Client: The target is an acyl-CoA thioesterase from an Acidobacteriota bacterium.

Target sequence: MKGGGVEHFVTRRQVEFADTDSGGVVHFSRYLIFMETAEHQFLASRGIDVDTRIQGKRVSWPRVSARCSYSRPLVFGDQIQIEVTVVRCGRTSMTYAFVLRRGDEEVACGEMTSVCCVIEPDGRFTAIPIPEELSVRLDGGGSGS

Starting minibinder: MSERRDLSAREREEGGRIIVEATLDTDDRRITVELSIPASLDEYARRSLESEALREAERLARS

Predicted starting complex, target first:
Amino acid sequence: MKGGGVEHFVTRRQVEFADTDSGGVVHFSRYLIFMETAEHQFLASRGIDVDTRIQGKRVSWPRVSARCSYSRPLVFGDQIQIEVTVVRCGRTSMTYAFVLRRGDEEVACGEMTSVCCVIEPDGRFTAIPIPEELSVRLDGGGSGS
Amino acid sequence: MSERRDLSAREREEGGRIIVEATLDTDDRRITVELSIPASLDEYARRSLESEALREAERLARS
């Protein structure tokens, strides 16, 4: 089994008019949104959605860092592929890497780190160790058999 | 979100890229955002990079 820990997720999207500025070019902030959306689609593909609960409390993943290295502009109508890879599963945090491509051309890459938290009754976020159930789903989640 | 905020950004050039790092410290967390572009990329994109990094750090703090 080659690459047991290197499995990754690919999603596609089209640049929409709303993603662009008055010059028809995608705002830098939209690249980060593309990455966030791809991360959510990755989580959904691994069975983790907005109603995930651990010990009766809702789990949330506030982001604490984002990195984006831009290489080429995107314009209205461009079709892009976004590759999502788990590059670190820490005790309380996950780091995802993103590569955005238009055809064979890399247009941007980035990373985002989120912290596993439970939402307390008073609305506070409390960081917790990532439950094993979730970390197995996130970190390459192959069948153990 | 303007009080009690240590929001700052710094710019550097490294390896043919312009890099901006924004940091926002709040009561309970530090948020970092790093954006970079080729130094040869269009001038408008270069001028807006710092404001974008600062804006993104504030956005993450609200999430």
């Amino acid at each position: 089994m080659k690459g047991g820990g290197v499995e990754h997720f690919v999603t596609r999207r089209q640049v929409e008019f709303a993603d662009t500025d008055s010059g028809g070019v995608v705002h830098f902030s939209r690249y980060l949104i593309f990455m966030e959306t791809a991360e959510h689609q990755f989580l959904a593909s691994r069975g983790i959605d907005v109603d995930t609960r651990i010990q009766g409390k809702r789990v949330s993943w506030p982001r604490v860092s984002a990195r984006c290295s831009y290489s080429r502009p995107l314009v209205f109508g461009d079709q892009i592929q976004i590759e999502v890879t788990v590059v670190r599963c820490g005790r309380t945090s996950m780091t995802y890497a993103f590569v955005l491509r238009r055809g064979d051309e890399e247009v941007a890459c980035g990373e985002m780190t989120s912290v596993c938290c439970v939402i307390e009754p008073d609305g506070r976020f409390t960081a917790i160790p990532i439950p094993e159930e979730l970390s197995v789903r996130l970190d390459g989640g192959g069948s153990g058999s | 979100m303007s009080e009690r905020r240590d929001l700052s950004a710094r710019e550097r050039e490294e390896g043919g890229r312009i890099i901006v790092e924004a940091t926002l410290d709040t009561d309970d967390r530090r948020i970092t955002v790093e954006l970079s572009i080729p130094a040869s990329l269009d001038e408008y994109a270069r001028r807006s990079l710092e404001s974008e990094a600062l804006r993104e750090a504030e956005r993450l703090a609200r999430s």

Consultant: Every structure and outcome here is a computed prediction, not a laboratory measurement.

Client: What does mutating the binder's leucine 35 to valine do?

Consultant: The mutant is expected to be a weaker binder. Leu35, on the binder's third strand, rests against the target's Cys68 and Tyr70. Valine keeps only Tyr70, probably because it is too short to reach both.

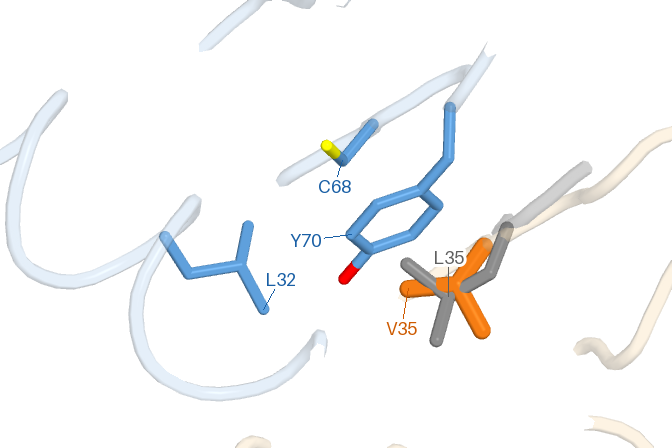
Leucine 35 to valine near target Leu32, Cys68 and Tyr70, with the old side chain gray, the new one orange and target residues blue. Dashes in these pictures mark polar contacts in a single prediction; the text counts only contacts that most of the models share.

Client: And arginine 30 to lysine?

Consultant: That is predicted to be neutral. Either positive side chain on this strand only grazes the target's Val64, so the starting design stays.

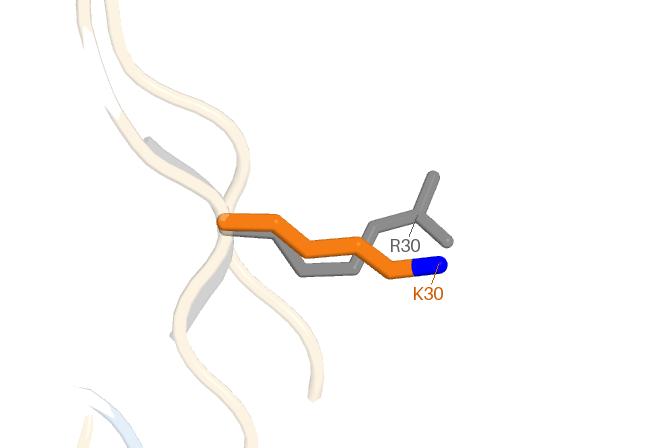
Arginine 30 to lysine, with no target residue close enough to draw.

Client: What about leucine 60 to tryptophan, in the binder's helix?

Consultant: It is less likely to bind, by the model. Leucine touches the target's Arg63; tryptophan adds Ser65, Ala66, Met112 and a hydrogen bond to Glu36. Binder Glu52 gains a hydrogen bond to target Ser29, but binder Ile31 loses target Val64. The bulky ring may unsettle the neighboring strand.

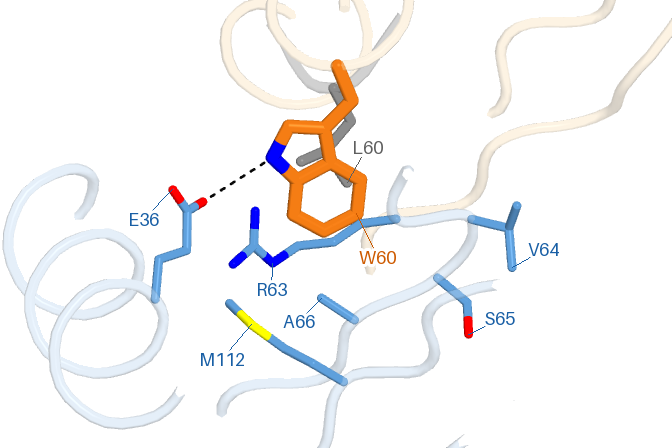
Leucine 60 to tryptophan near target Glu36, Arg63, Ser65, Ala66 and Met112.

Client: Suppose we combine leucine 35 to methionine, alanine 45 to valine, leucine 49 to glycine and glutamate 52 to valine.

Consultant: Expect a much weaker binder, the model says. Met35 trades the target's Cys68 and Tyr70 for Phe28 and Leu32. The three helix positions all largely give up Phe28, with Val52 moving to target Ser29. Uncovering that aromatic ring may be costly, and glycine tends to destabilize helices, but no single mutation can be blamed.

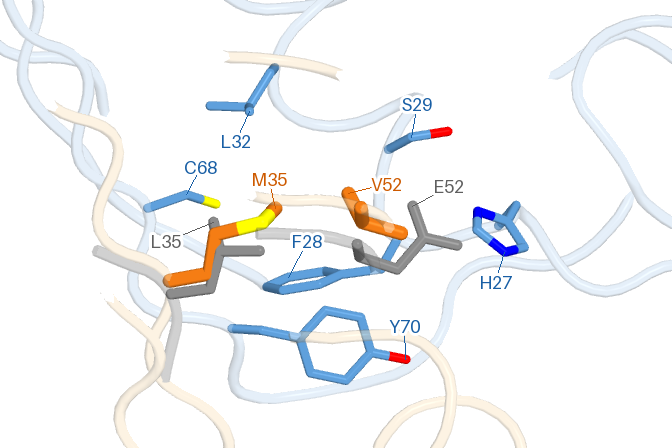
Leucine 35 to methionine and glutamate 52 to valine near target Phe28, Ser29, Leu32, Cys68 and Tyr70.

Client: How does leucine 41 to alanine fare?

Consultant: It is predicted to be beneficial, and becomes the best design so far. Neither residue at this loop position holds a steady contact with the target, and binder Ile37 even loses target Phe28, so the contacts don't explain the gain.

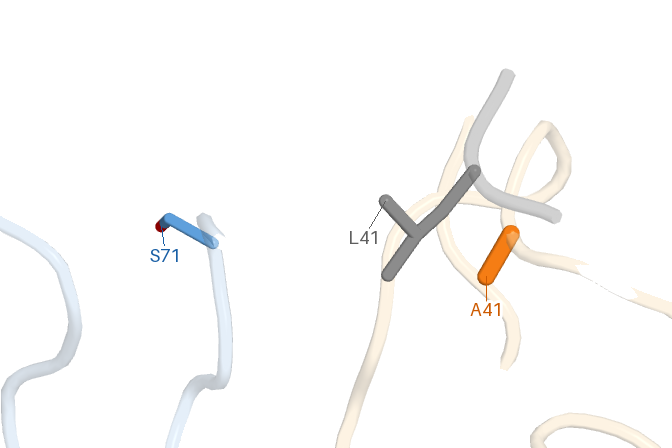
Leucine 41 to alanine near target Ser71.

Client: With Ala41 kept, what about leucine 35 to glutamine, leucine 49 to lysine, glutamate 52 to proline and leucine 60 to valine?

Consultant: This mutant is far less likely to bind, by the model, which cannot place it reliably on the target. Beforehand, binder residues 35, 49 and 52 all touch target Phe28, and Leu60 touches target Arg63. Polar replacements for hydrophobic leucines and a proline within the helix are all plausible causes.

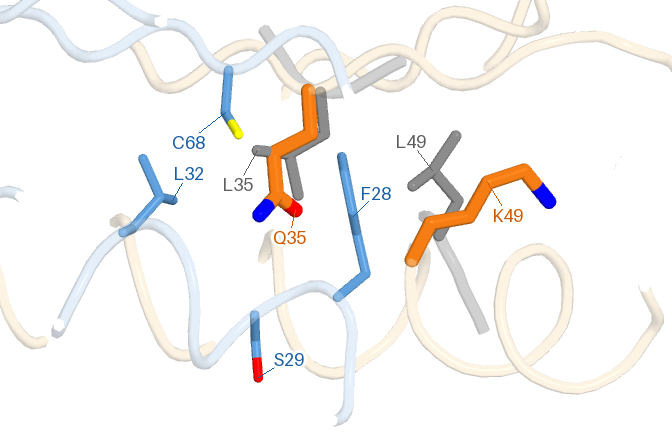
Leucine 35 to glutamine and leucine 49 to lysine near target Phe28, Ser29, Leu32 and Cys68.

Client: And alanine 45 to threonine?

Consultant: No real change is predicted. Alanine now only brushes the target's Phe28 and threonine has no lasting contact, so little seems at stake. Ala45 stays.

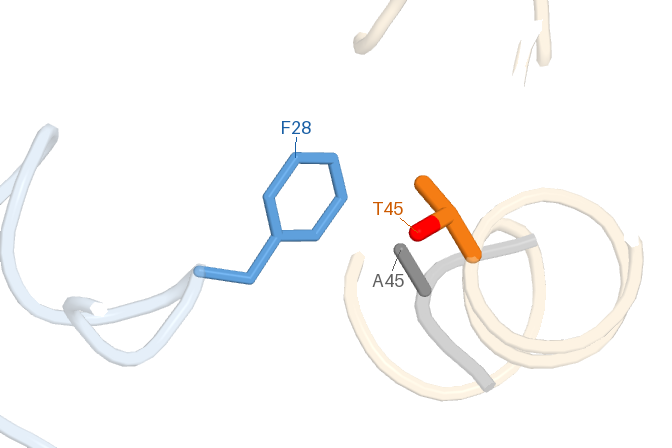
Alanine 45 to threonine near target Phe28.

Client: What happens with serine 36 to phenylalanine?

Consultant: It is predicted to be strongly deleterious. This strand position keeps its backbone hydrogen bonds to the target's Cys68 and Tyr70, but swaps a hydrogen bond to Ser69 for packing against Arg67 and Ser69. Binder Arg17 and Glu34 gain polar contacts, yet a rigid aromatic ring may fit this polar surface poorly.

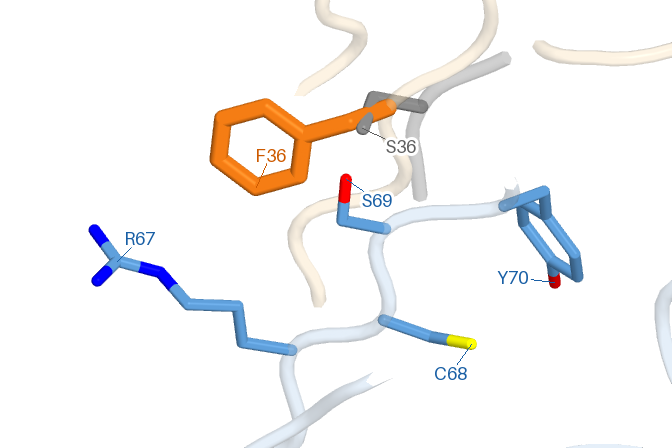
Serine 36 to phenylalanine near target Arg67, Cys68, Ser69 and Tyr70.

Client: Consider glutamate 21 to arginine, tyrosine 44 to alanine, serine 48 to lysine and leucine 60 to isoleucine together.

Consultant: The mutant is expected to be a stronger binder, so all four carry forward. Lys48 lies against the target's Phe28, which serine only skims, and Ile60 keeps target Arg63. Position 21 stays off the interface, while Ala44 sheds faint contacts. Binder Ile37 regains Phe28 and binder Arg29 hydrogen-bonds to Arg63's backbone, though Ile31 loses target Val64. Fuller coverage of Phe28 may help, but the credit belongs to the group.

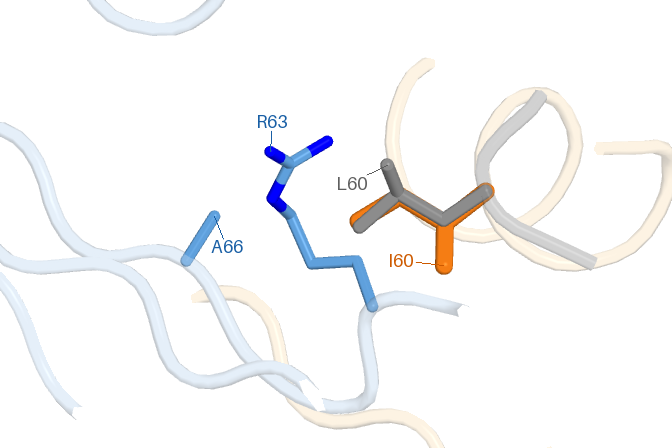
Leucine 60 to isoleucine near target Arg63 and Ala66.

Client: What about glutamate 11 to arginine, arginine 29 to methionine, leucine 35 to valine and lysine 48 to serine?

Consultant: A much weaker binder is expected. Met29 gives up the target's Arg63 and Val64, Val35 loses target Leu32 and Cys68, and Ser48 nearly lets go of Phe28. Position 11 makes no steady contact either way. Val35 is unfavorable alone too, but the other losses may contribute.

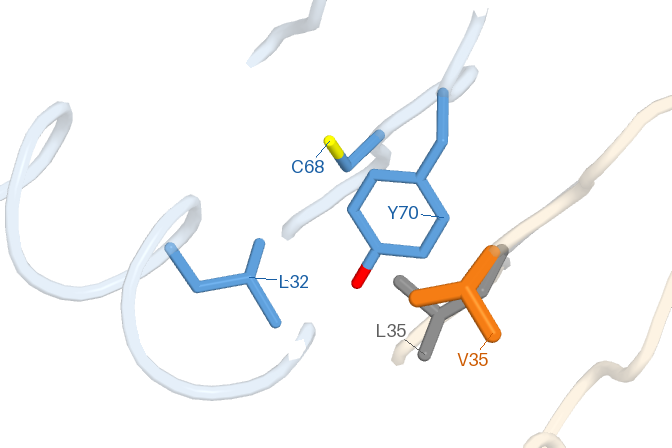
Leucine 35 to valine near target Leu32, Cys68 and Tyr70.

Client: And glutamate 34 to isoleucine, alanine 45 to serine, lysine 48 to leucine and arginine 59 to glutamine?

Consultant: By the model, binding becomes far less likely. Ile34 preserves the strand's contacts, and position 45 remains marginal. Leu48, however, loses the target's Phe28, and Gln59 loses the salt bridge to target Glu36. Those losses, or removing the negative charge beside target Arg67, could each matter.

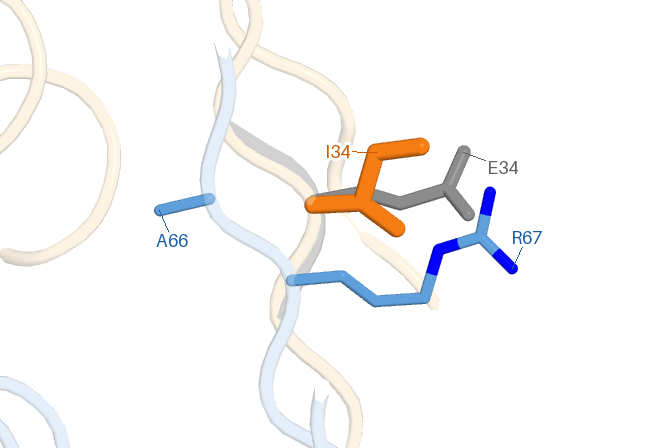
Glutamate 34 to isoleucine near target Ala66 and Arg67.

Client: What does serine 2 to proline do?

Consultant: The predicted effect is neutral, and it isn't kept. Neither residue engages the target from this loop at the binder's start.

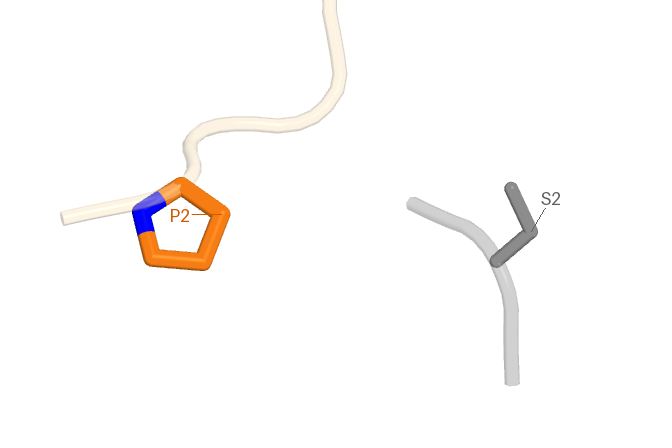
Serine 2 to proline, with the old binder laid onto the new pose and no target residue close enough to draw.

Client: How about glutamate 52 to threonine?

Consultant: It is more likely to bind, by the model, and becomes the best design so far. Glutamate hydrogen-bonds to the target's His27 and touches Phe28. Threonine leaves His27 and nestles against Phe28 and Ser29, while binder Glu56 also reaches Ser29, despite nearing the like-charged target Glu36. A compact, uncharged side chain may let the helix sit more snugly.

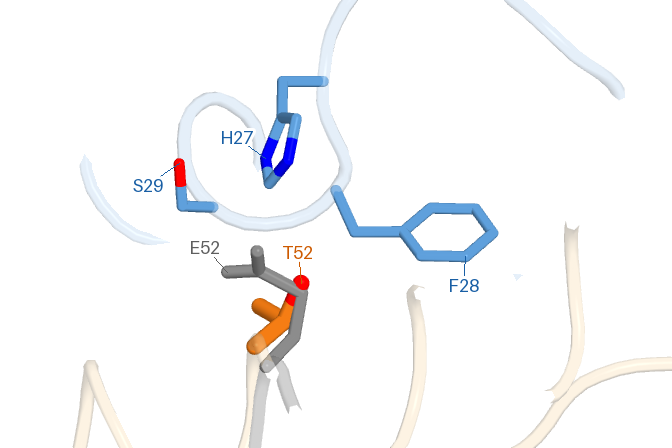
Glutamate 52 to threonine near target His27, Phe28 and Ser29.

Client: And arginine 59 to lysine?

Consultant: Binding is predicted to be about the same, so arginine stays. It packs against the target's Ile33 and forms a salt bridge with Glu36, whereas lysine only grazes both. The retained positive charge may be enough.

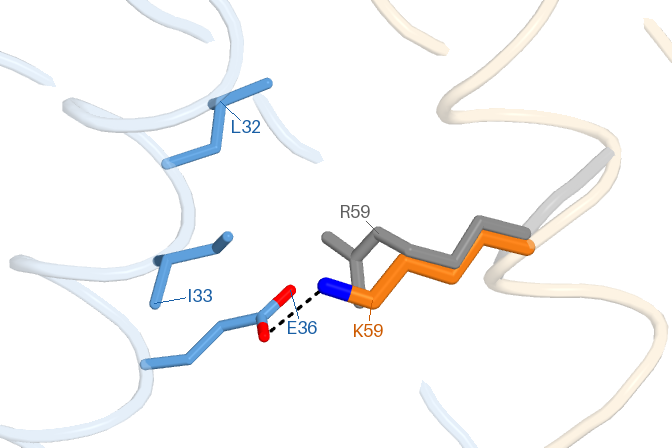
Arginine 59 to lysine near target Leu32, Ile33 and Glu36.

Client: What about serine 36 to leucine?

Consultant: That is predicted to be neutral, and serine stays. Like phenylalanine, leucine keeps the backbone bonds and trades the hydrogen bond to target Ser69 for packing on Arg67 and Ser69. That bond therefore looks dispensable. Phenylalanine's penalty may reflect its shape, although it sits in an earlier design.

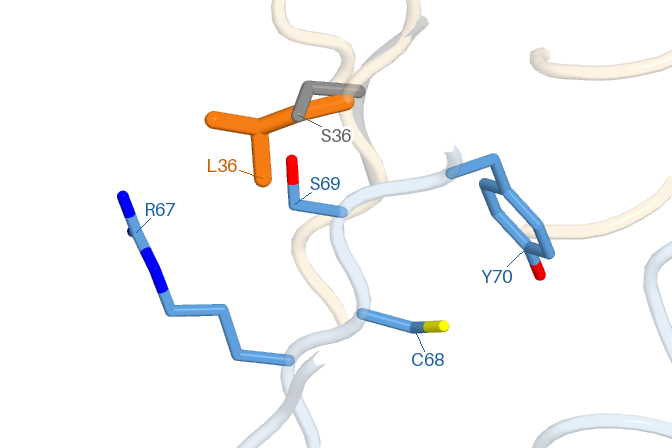
Serine 36 to leucine near target Arg67, Cys68, Ser69 and Tyr70.

Client: And glutamate 34 to aspartate?

Consultant: The model finds it about as likely to bind, and it isn't adopted. The shorter acid keeps the backbone hydrogen bonds to the target's Ala66 and Cys68 and still touches Arg67.

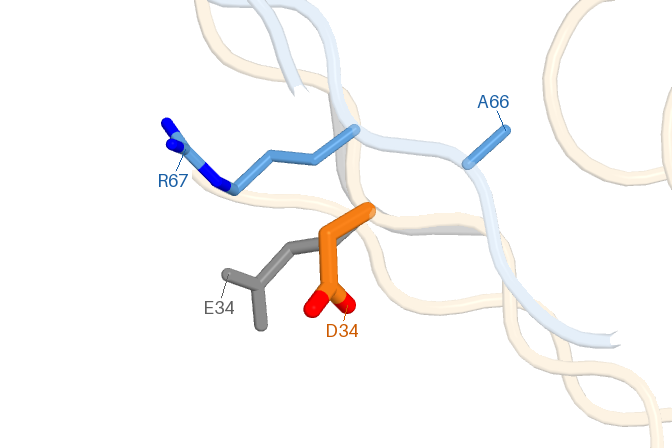
Glutamate 34 to aspartate near target Ala66 and Arg67.

Client: Which design is best overall?

Consultant: The one carrying Arg21, Ala41, Ala44, Lys48, Thr52 and Ile60. It is expected to be a much stronger binder than the starting design, with a confidently predicted interface.

Its sequence: MSERRDLSAREREEGGRIIVRATLDTDDRRITVELSIPASADEAARRKLESTALREAERIARS

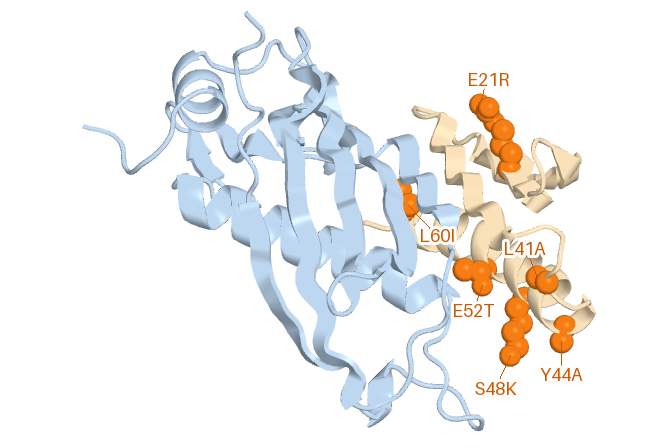
The final complex, with the target pale blue, the binder pale orange and side chains that differ from the start as orange spheres.

Client: So what does this target want from a binder?

Consultant: The predictions favor a strand whose backbone, at binder positions 32, 34 and 36, pairs with the target's Val64, Ala66, Cys68 and Tyr70. Binder Arg17 and Arg29 add hydrogen bonds to the target's backbone at either end. Position 34 accepts either acid, and 36 serine or leucine.

Beside that strand, they favor covering the target's Phe28, Leu32 and Tyr70 with hydrophobic Leu35, Ile37 and Leu49, helped by a compact Thr52 and by Lys48, which also forms a salt bridge with target Asp21. Further along the helix, they favor a positive residue at 59 facing target Glu36, and a medium-sized aliphatic one at 60 against target Arg63.

They disfavor valine at 35, phenylalanine at 36 and tryptophan at 60. Combinations that strip packing from Phe28 or put glycine or proline in the helix are also best avoided.